Student: The target is the CRISPR-associated endoribonuclease Cas2 from Bacteroidales: MHILVTYDVDTTSKEGARRLRHVAKACIDYGQRVQNSVFECEVTEAQYCLLIERIKRIIDMSLDSVRFYILNKNENKRVKVIGVETAYKVNNALII

The starting binder is a nanobody: EVQLVESGGGVVQPGGSLRLSCVASRISSPLLLMAWYRQTPGNQRDWLATILFSGSSDYADSVKGRFTVSRDNAKNTVYLQMNSLRPEDTALYYCRDYIREYWGQGTLVTVSS

Predicted structure:
């Protein structure tokens, strides 16, 4: 399965800078960097699950976010988000 | 805010070919995940093809072998080459920026005998 991994890690601290490097290291095992915080990966379903668990152990769930976009035919299930939801800001503005 | 403009639609006979273009403007970062859809009256938009920044792509079974998605990253443009067109390919064709969640206005393709 082809996936696109995008991540936004809070690097305002030394620990954040370390987390950023470790997220990139996890992604490079399965694919190639195409932008500073963007990887294109080729994975089995099992490797996808392992990558998610590895990234969960690296990031700060309250500061960082990671999005997984899946290129298979199911458009409704294409995106997985871990950490802070970036779409949350849009939904919050609409809910007020 | 991104702007997506599709072009290249028109009227073509069965068996003919068309090449659609989708030009993105007002962007500060690359087009990472782009897709083509089409819509007939009274129906939902149908997914046709997806293309990654690298050019890696995937297709719906209904168009595989007839349609080819490609891109020119320097021009922020994605293309859909449509070959062996059939009357059932008559539709409004949209491009989508999946990361920014934007749709173009669409370009009409009519295949008639």
């Amino acid at each position: 399965m082809h996936i696109l991994v995008t991540y936004d890690v809070d690097t305002t601290s030394k620990e954040g800078a370390r987390r950023l490097r470790h997220v990139a290291k996890a992604c490079i095992d399965y694919g190639q960097r195409v932008q500073n915080s963007v990887f294109e990966c080729e994975v089995t379903e099992a490797q996808y699950c392992l990558l998610i668990e590895r990234i969960k152990r690296i990031i700060d769930m309250s500061l960082d976010s990671v999005r997984f976009y899946i290129l298979n035919k199911n458009e409704n299930k294409r995106v997985k988000v871990i950490g802070v939801e970036t779409a949350y800001k849009v939904n919050n503005a609409l809910i007020i | 805010e991104v702007q997506l403009v599709e072009s290249g639609g028109g009227v073509v006979q069965p068996g003919g070919s068309l090449r659609l273009s989708c030009v993105a403007s007002r962007i500060s970062s690359p087009l990472l995940l782009m897709a083509w859809y089409r819509q007939t009256p009274g129906n939902q938009r149908d997914w046709l093809a997806t293309i990654l920044f690298s050019g890696s792509s995937d297709y719906a079974d209904s168009v595989k072998g007839r349609f080819t998605v490609s891109r020119d990253n320097a021009k922020n443009t994605v293309y859909l080459q449509m070959n062996s067109l059939r009357p059932e390919d008559t539709a409004l064709y949209y491009c989508r920026d999946y990361i920014r969640e934007y749709w173009g206005q669409g370009t009409l393709v009519t295949v008639s005998s």

How does it sit?

Tutor: All structures and binding effects here come from computed models, not measurements. Numbering is sequential along each chain, not by an antibody scheme. The nanobody lies across the target's strands. In CDR1, Pro30 meets target Gln35, Leu32 meets Val38, and Leu33 meets Leu4, Tyr69 and Leu71. CDR2 gathers around target Val34, Glu40 and Leu71, while CDR3 reaches target Tyr69 and Arg78.

Student: What does D58T do? Asp58 in CDR2 only grazes target Leu71 and Asn72.

Tutor: The predicted effect is neutral, so the parent sequence stays. Threonine grazes the same residues.

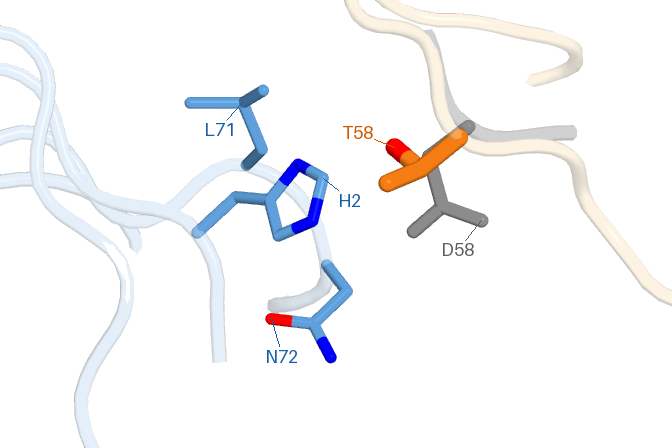
D58T near target His2, Leu71 and Asn72, with the old side chain gray, the new one orange and target residues blue. The close-ups each come from a single predicted structure, whose polar contacts are dashed; some don't hold up in repeat predictions, and the text doesn't count them.

Student: And F53M/Y59R, both in CDR2? Phe53 rests on target Val34 and bonds through its backbone to Glu40; Tyr59 has no lasting contact.

Tutor: This mutant is a better predicted binder and becomes the parent sequence. Met53 keeps the backbone hydrogen bond but leaves Val34, and Arg59 finds no regular partner. The contacts don't explain the gain.

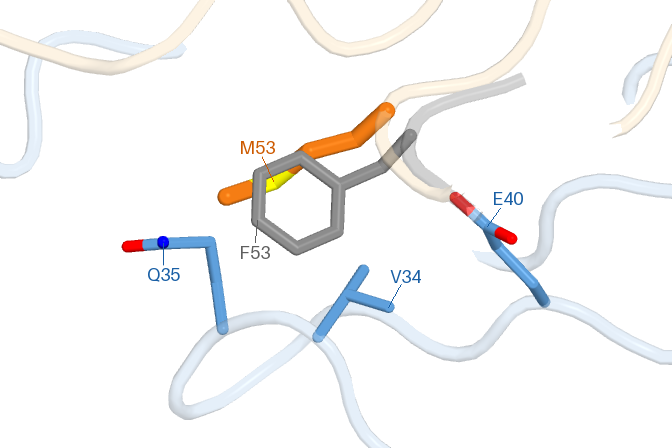
F53M beside target Val34, Gln35 and Glu40.

Student: Ser54 in CDR2 hydrogen-bonds to target Glu40 through both backbone and side chain. What about S54R?

Tutor: The modelled interaction gets much weaker, with no reliable pose. Arginine might seem a natural partner for glutamate, but it is probably too long to preserve serine's close bonding.

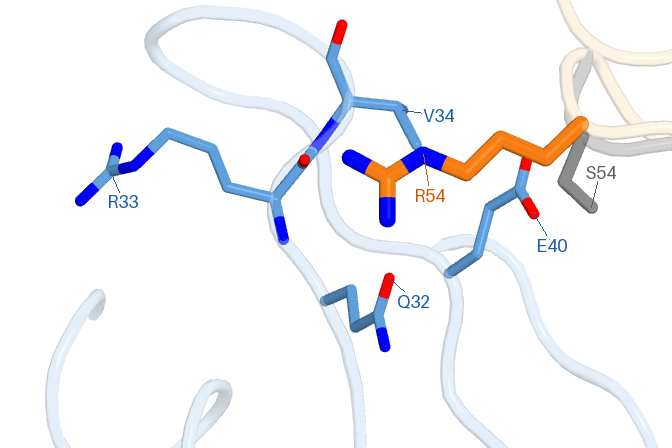
S54R laid onto the parent's pose, near target Gln32, Val34 and Glu40.

Student: What about S56W? Ser56 in CDR2 just brushes target His2 and Leu71.

Tutor: The predicted effect is positive, and the change is kept. Trp56 packs against both residues, its broad ring probably covering surface that serine left open. The pose shifts, costing binder Leu52 its contact with target Leu4, and binder Trp47 and Asp58 theirs with Asn72.

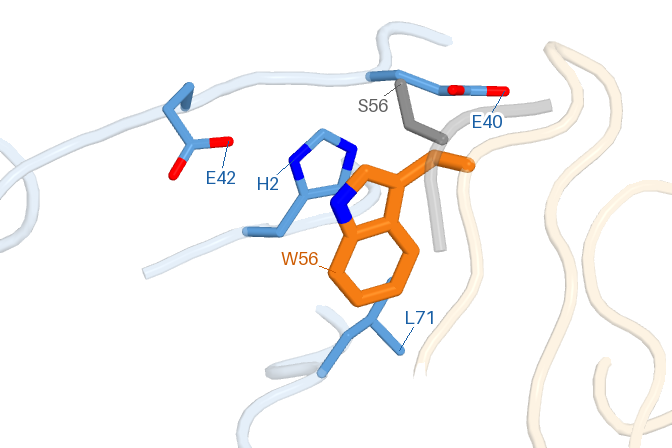
S56W with target His2, Glu40, Glu42 and Leu71.

Student: S54N/W56Y alters the serine on target Glu40 and the ring on His2 and Leu71. How does it fare?

Tutor: It is a far poorer predicted binder, and its placement is uncertain. Asparagine may disrupt serine's bonding geometry, though either change could contribute.

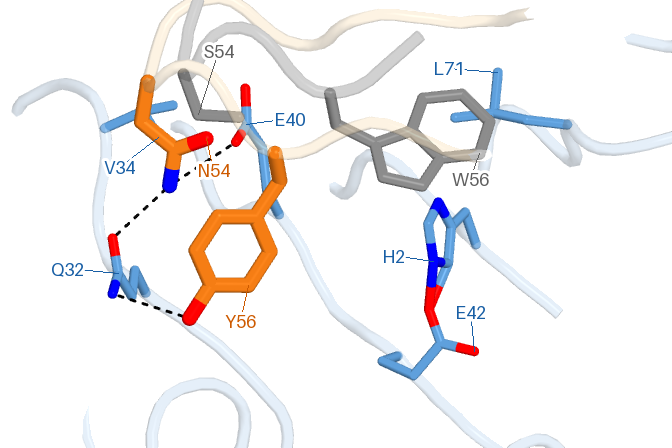
S54N/W56Y near target His2, Val34, Glu40 and Leu71.

Student: And W56Y/D58G? Trp56 covers target His2 and Leu71, and Asp58 now leans on target Lys73.

Tutor: The modelled interaction gets weaker. Tyr56 keeps the packing and hydrogen-bonds to His2, and binder Leu52 and Ile99 gain target Leu4, but Gly58 has no lasting contact. The smaller ring or glycine's flexibility could be responsible.

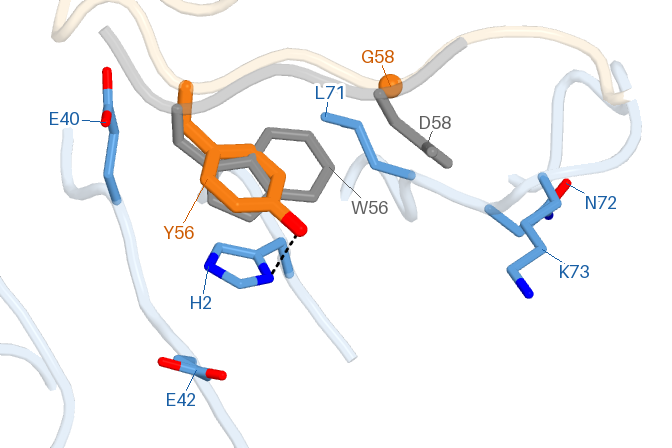
W56Y/D58G with target His2, Leu71, Asn72 and Lys73.

Student: Leu32 in CDR1 sits against target Val38. What happens with L32E?

Tutor: The predicted effect is strongly negative, and no dependable pose emerges. Burying a carboxylate against a nonpolar valine is probably costly.

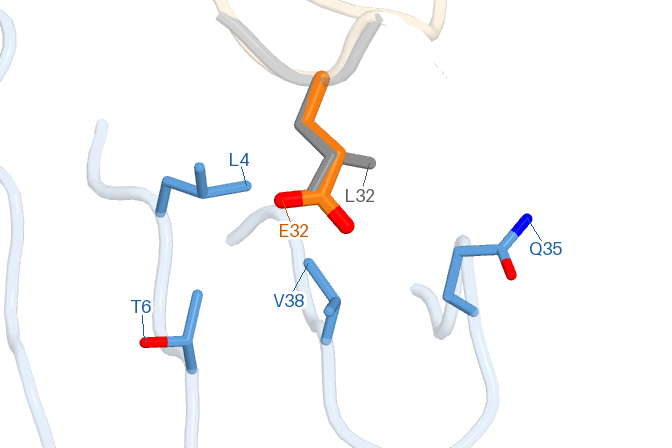
L32E laid onto the parent's pose, near target Leu4, Gln35 and Val38.

Student: And L52G? This CDR2 leucine lies against target Glu40 and Leu71.

Tutor: The mutant is a much poorer predicted binder, without a convincing placement. Removing the side chain likely leaves a cavity and loosens the loop that holds Glu40.

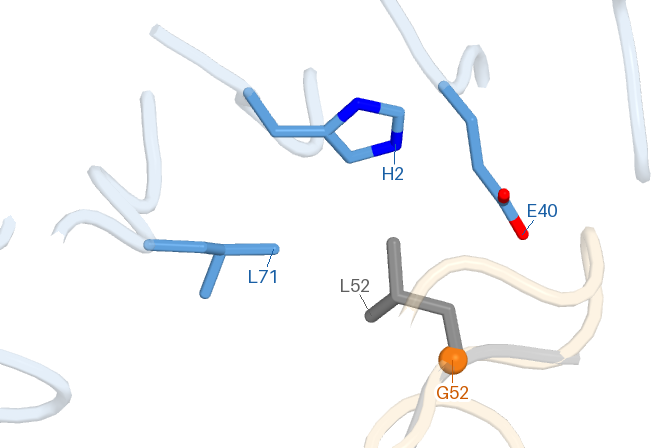
L52G laid onto the parent's pose, near target His2, Glu40 and Leu71.

Student: What about T50S/S54Y? Thr50 in CDR2 currently has no regular contact, while Ser54 bonds to target Glu40.

Tutor: The modelled interaction becomes far weaker. Ser50 has no partner either, and Tyr54 trades the Glu40 bonds for packing on target Val34. The pose moves, letting binder Leu52 reach target Leu4 and Trp56 bond to His2, but apparently these cannot compensate.

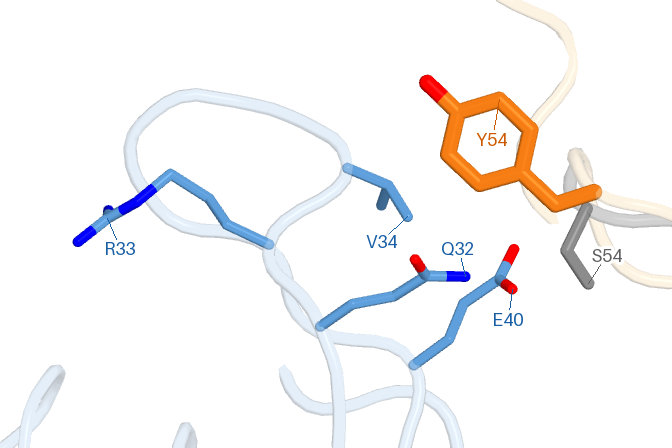
S54Y near target Gln32, Arg33, Val34 and Glu40.

Student: And L33M/S54Y? Leu33 covers target Leu4, Tyr69 and Leu71, and Ser54 holds Glu40.

Tutor: The predicted effect is sharply negative. Met33 keeps leucine's partners, but Tyr54 again swaps Glu40 for Val34, and binder Met53 loses its Glu40 bond too. That makes tyrosine the likelier cause.

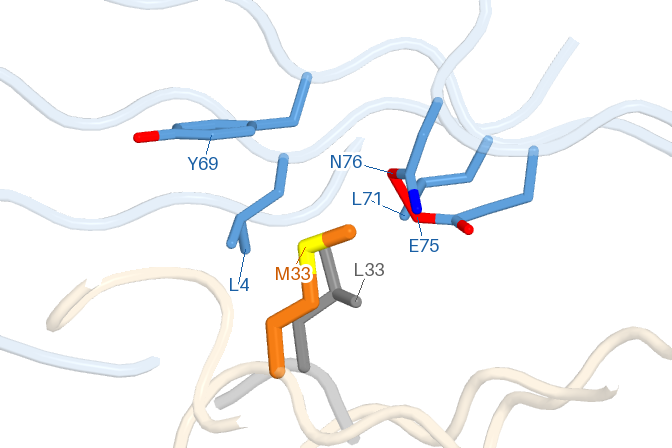
L33M with target Leu4, Tyr69 and Leu71.

Student: What does D58T do in this parent sequence, where Asp58 rests on target Lys73?

Tutor: Here it gives a better predicted binder and is carried forward. Thr58 only skims target Asn72 and Lys73, so contacts offer no clear reason. The same change was neutral earlier, which suggests that its value depends on the surrounding residues and pose.

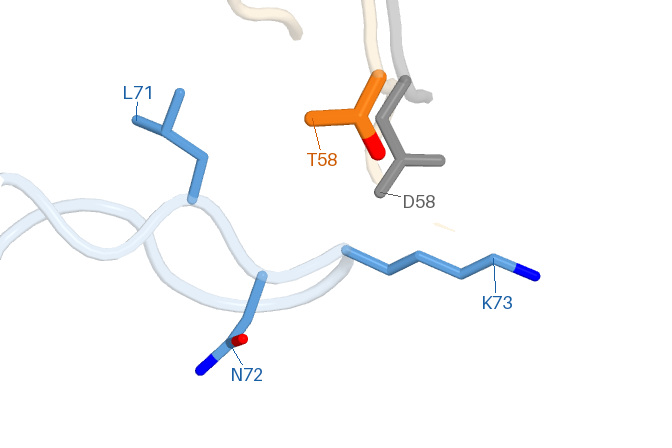
D58T beside target Leu71, Asn72 and Lys73.

Student: How about S54D/R59S? Ser54 bonds to target Glu40, and Arg59 grazes target Lys73.

Tutor: The modelled interaction gets much weaker, leaving no trustworthy pose. Aspartate lacks serine's hydroxyl donor and would probably repel Glu40, though the change at 59 may contribute.

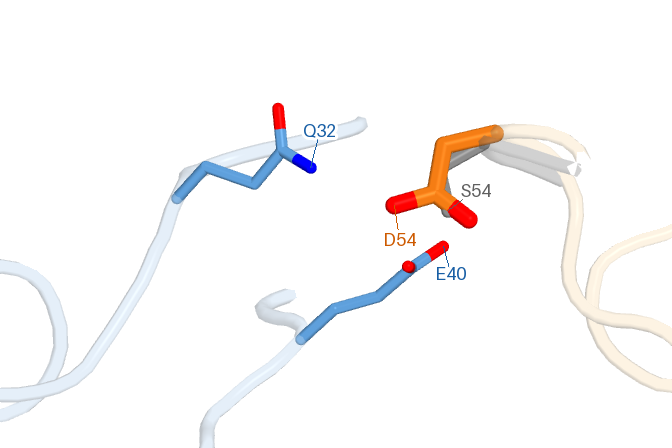
S54D laid onto the parent's pose, near target Gln32 and Glu40.

Student: And W56R/E101S? Trp56 lies on target His2 and Leu71; Glu101 in CDR3 brushes target Val90 and Asn91.

Tutor: This is a far poorer predicted binder, with an uncertain placement. Losing the ring seems the likelier cause, since Glu101 contributes little contact, but neither change is isolated.

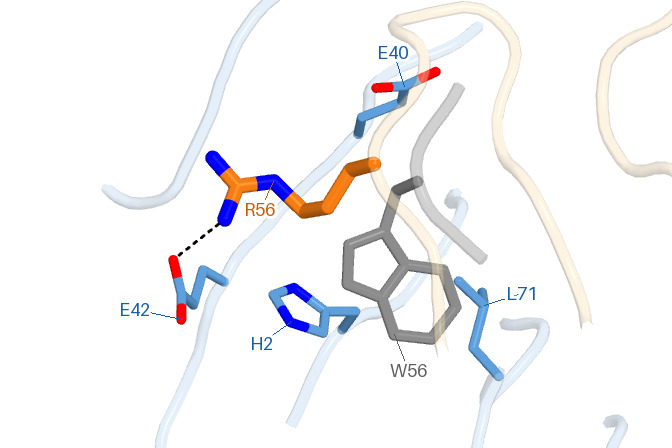
W56R near target His2, Glu40, Glu42 and Leu71.

Student: What about R59L/Y98E? Arg59 skims target Lys73, while Tyr98 in CDR3 now packs against target Asn76 and bonds to its backbone.

Tutor: The modelled interaction gets stronger, giving a new parent sequence. Glu98 packs against target Lys77 and forms a salt bridge with it, and Leu59 grazes target Asn74. As the pose shifts, binder Thr58 and Asp61 hydrogen-bond to Asn74, while Trp47 leaves target Lys73 and Met53 leaves Gln35. Adding an acid and removing a base plausibly both suit this lysine-bearing loop, so the credit can't be divided.

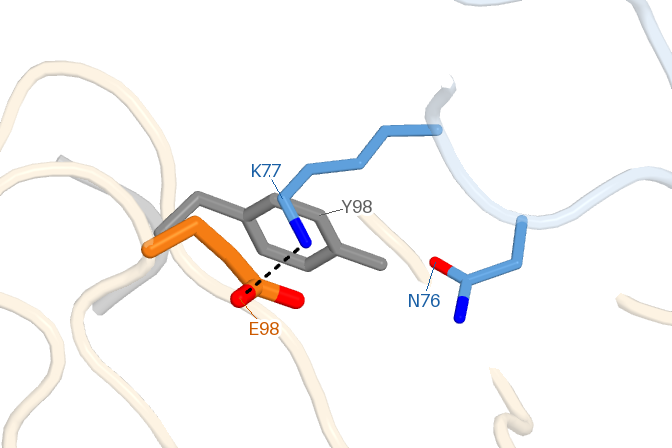
Y98E beside target Asn76 and Lys77.

Student: And E98W/I99L in CDR3? Glu98 pairs with target Lys77, and Ile99 rests on target Tyr69.

Tutor: The predicted effect is negative. Trp98 packs against Tyr69 and Lys77 and Leu99 keeps Tyr69, but the salt bridge is gone. In the shifted pose, binder Met53 gains target Val34, while Leu33 loses Tyr69 and Leu71 and Trp47 loses Asn76. The added bulk may displace useful packing.

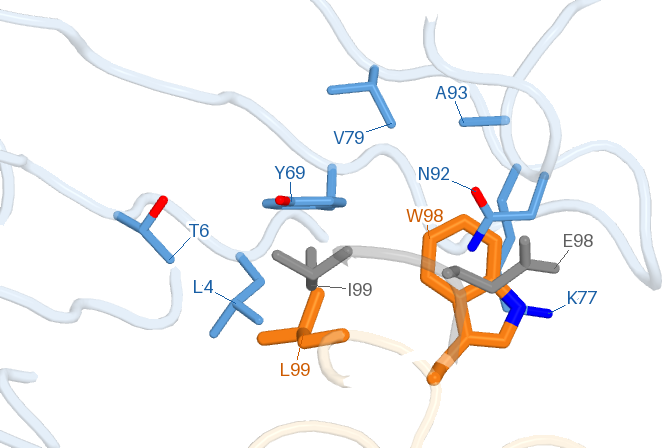
E98W/I99L with target Leu4, Tyr69 and Lys77.

Student: W56R/E98I replaces the ring on target His2 and Leu71 and the acid on Lys77. What follows?

Tutor: A much poorer predicted binder. The pose shifts, Arg56 forms a salt bridge with target Glu42, binder Arg96 forms one with Glu75, and Ile98 meets target Tyr69 and Arg78. Binder Thr58 loses its Asn74 bond. The new charge pairs apparently cannot replace the ring packing and the hold on Lys77.

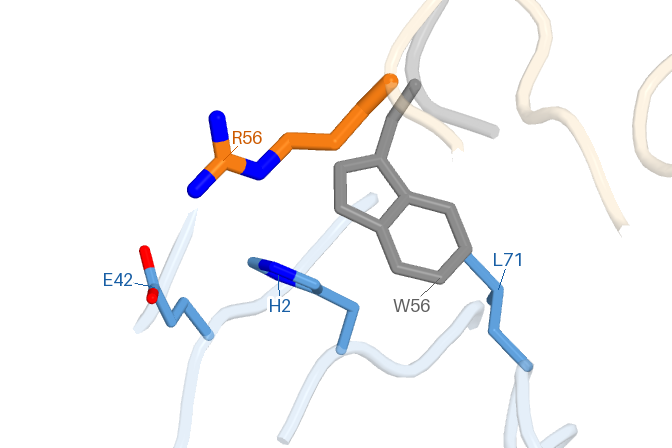
W56R with target His2, Glu42 and Leu71.

Student: What about L52Q/L59P? Leu52 contacts target Leu4, Glu40 and Leu71, while Leu59 just brushes Asn74.

Tutor: The predicted effect is heavily negative, and the pose is unreliable. Glutamine puts a polar group between target leucines, and proline may distort the binder's backbone; either could matter.

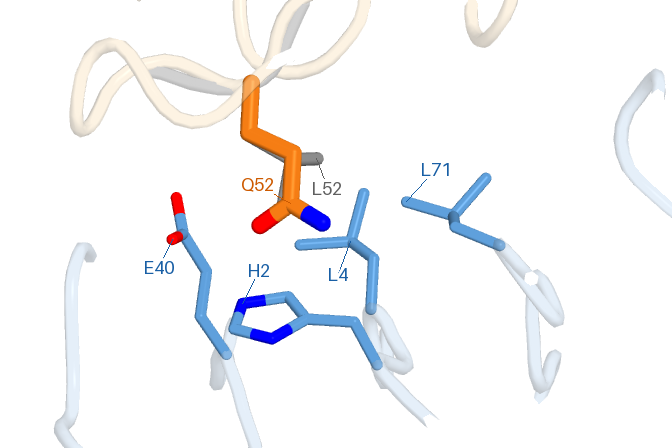
L52Q laid onto the parent's pose, near target Leu4, Glu40 and Leu71.

Student: And L32D, at the leucine against target Val38?

Tutor: The modelled interaction gets far weaker, with no credible placement. As with glutamate, a negative charge probably fits badly beside Val38, with target Glu40 nearby.

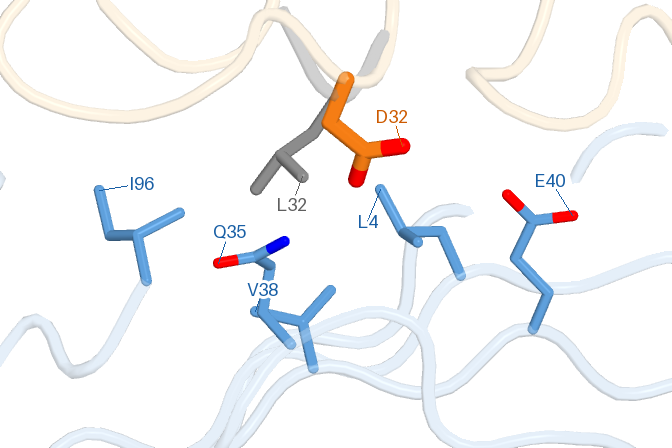
L32D laid onto the parent's pose, near target Leu4, Val38 and Glu40.

Student: Which design is best overall?

Tutor: The one carrying F53M/S56W/D58T/Y59L/Y98E relative to the start. It is a far better predicted binder, with a confidently modelled interface.

Its sequence is: EVQLVESGGGVVQPGGSLRLSCVASRISSPLLLMAWYRQTPGNQRDWLATILMSGWSTLADSVKGRFTVSRDNAKNTVYLQMNSLRPEDTALYYCRDEIREYWGQGTLVTVSS

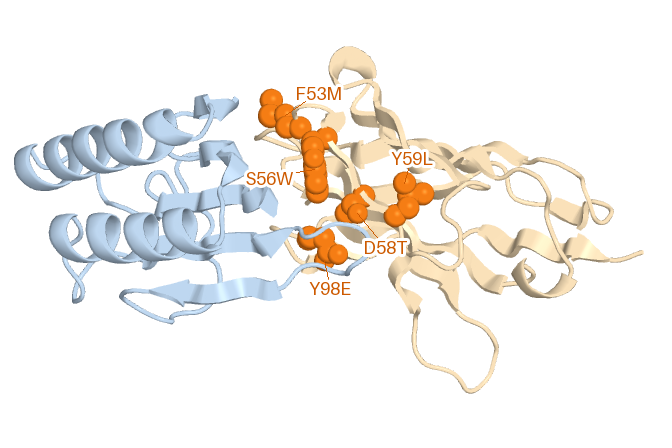
The whole final complex, with the target pale blue, the binder pale orange and side chains that differ from the start as orange spheres.

Student: So what does this target want from a binder?

Tutor: The predictions favor nonpolar cover for its strands: binder Leu32 on target Val38, Leu33 and Leu52 on Leu4 and Leu71, Ile99 on Tyr69, and the large ring of Trp56 on His2 and Leu71. Target Glu40 is best served by the backbone of binder residues 53 and 54 together with serine's small hydroxyl side chain at 54.

Along the target's loop, they favor polar partners: binder Glu98 for Lys77, and Thr58 and Asp61 for Asn74, with framework Trp47 packed alongside. Met53, Leu59 and Glu98 each arrived with another change, so their individual worth is less certain.

They disfavor acids at binder position 32 and glycine at 52. Every mutant that replaces Ser54, Leu52, Trp56 or Glu98 is a poorer predicted binder, though most carry a second change. In these models, new contacts elsewhere do not make up for losing the bonds to target Glu40 or the packing around Leu71.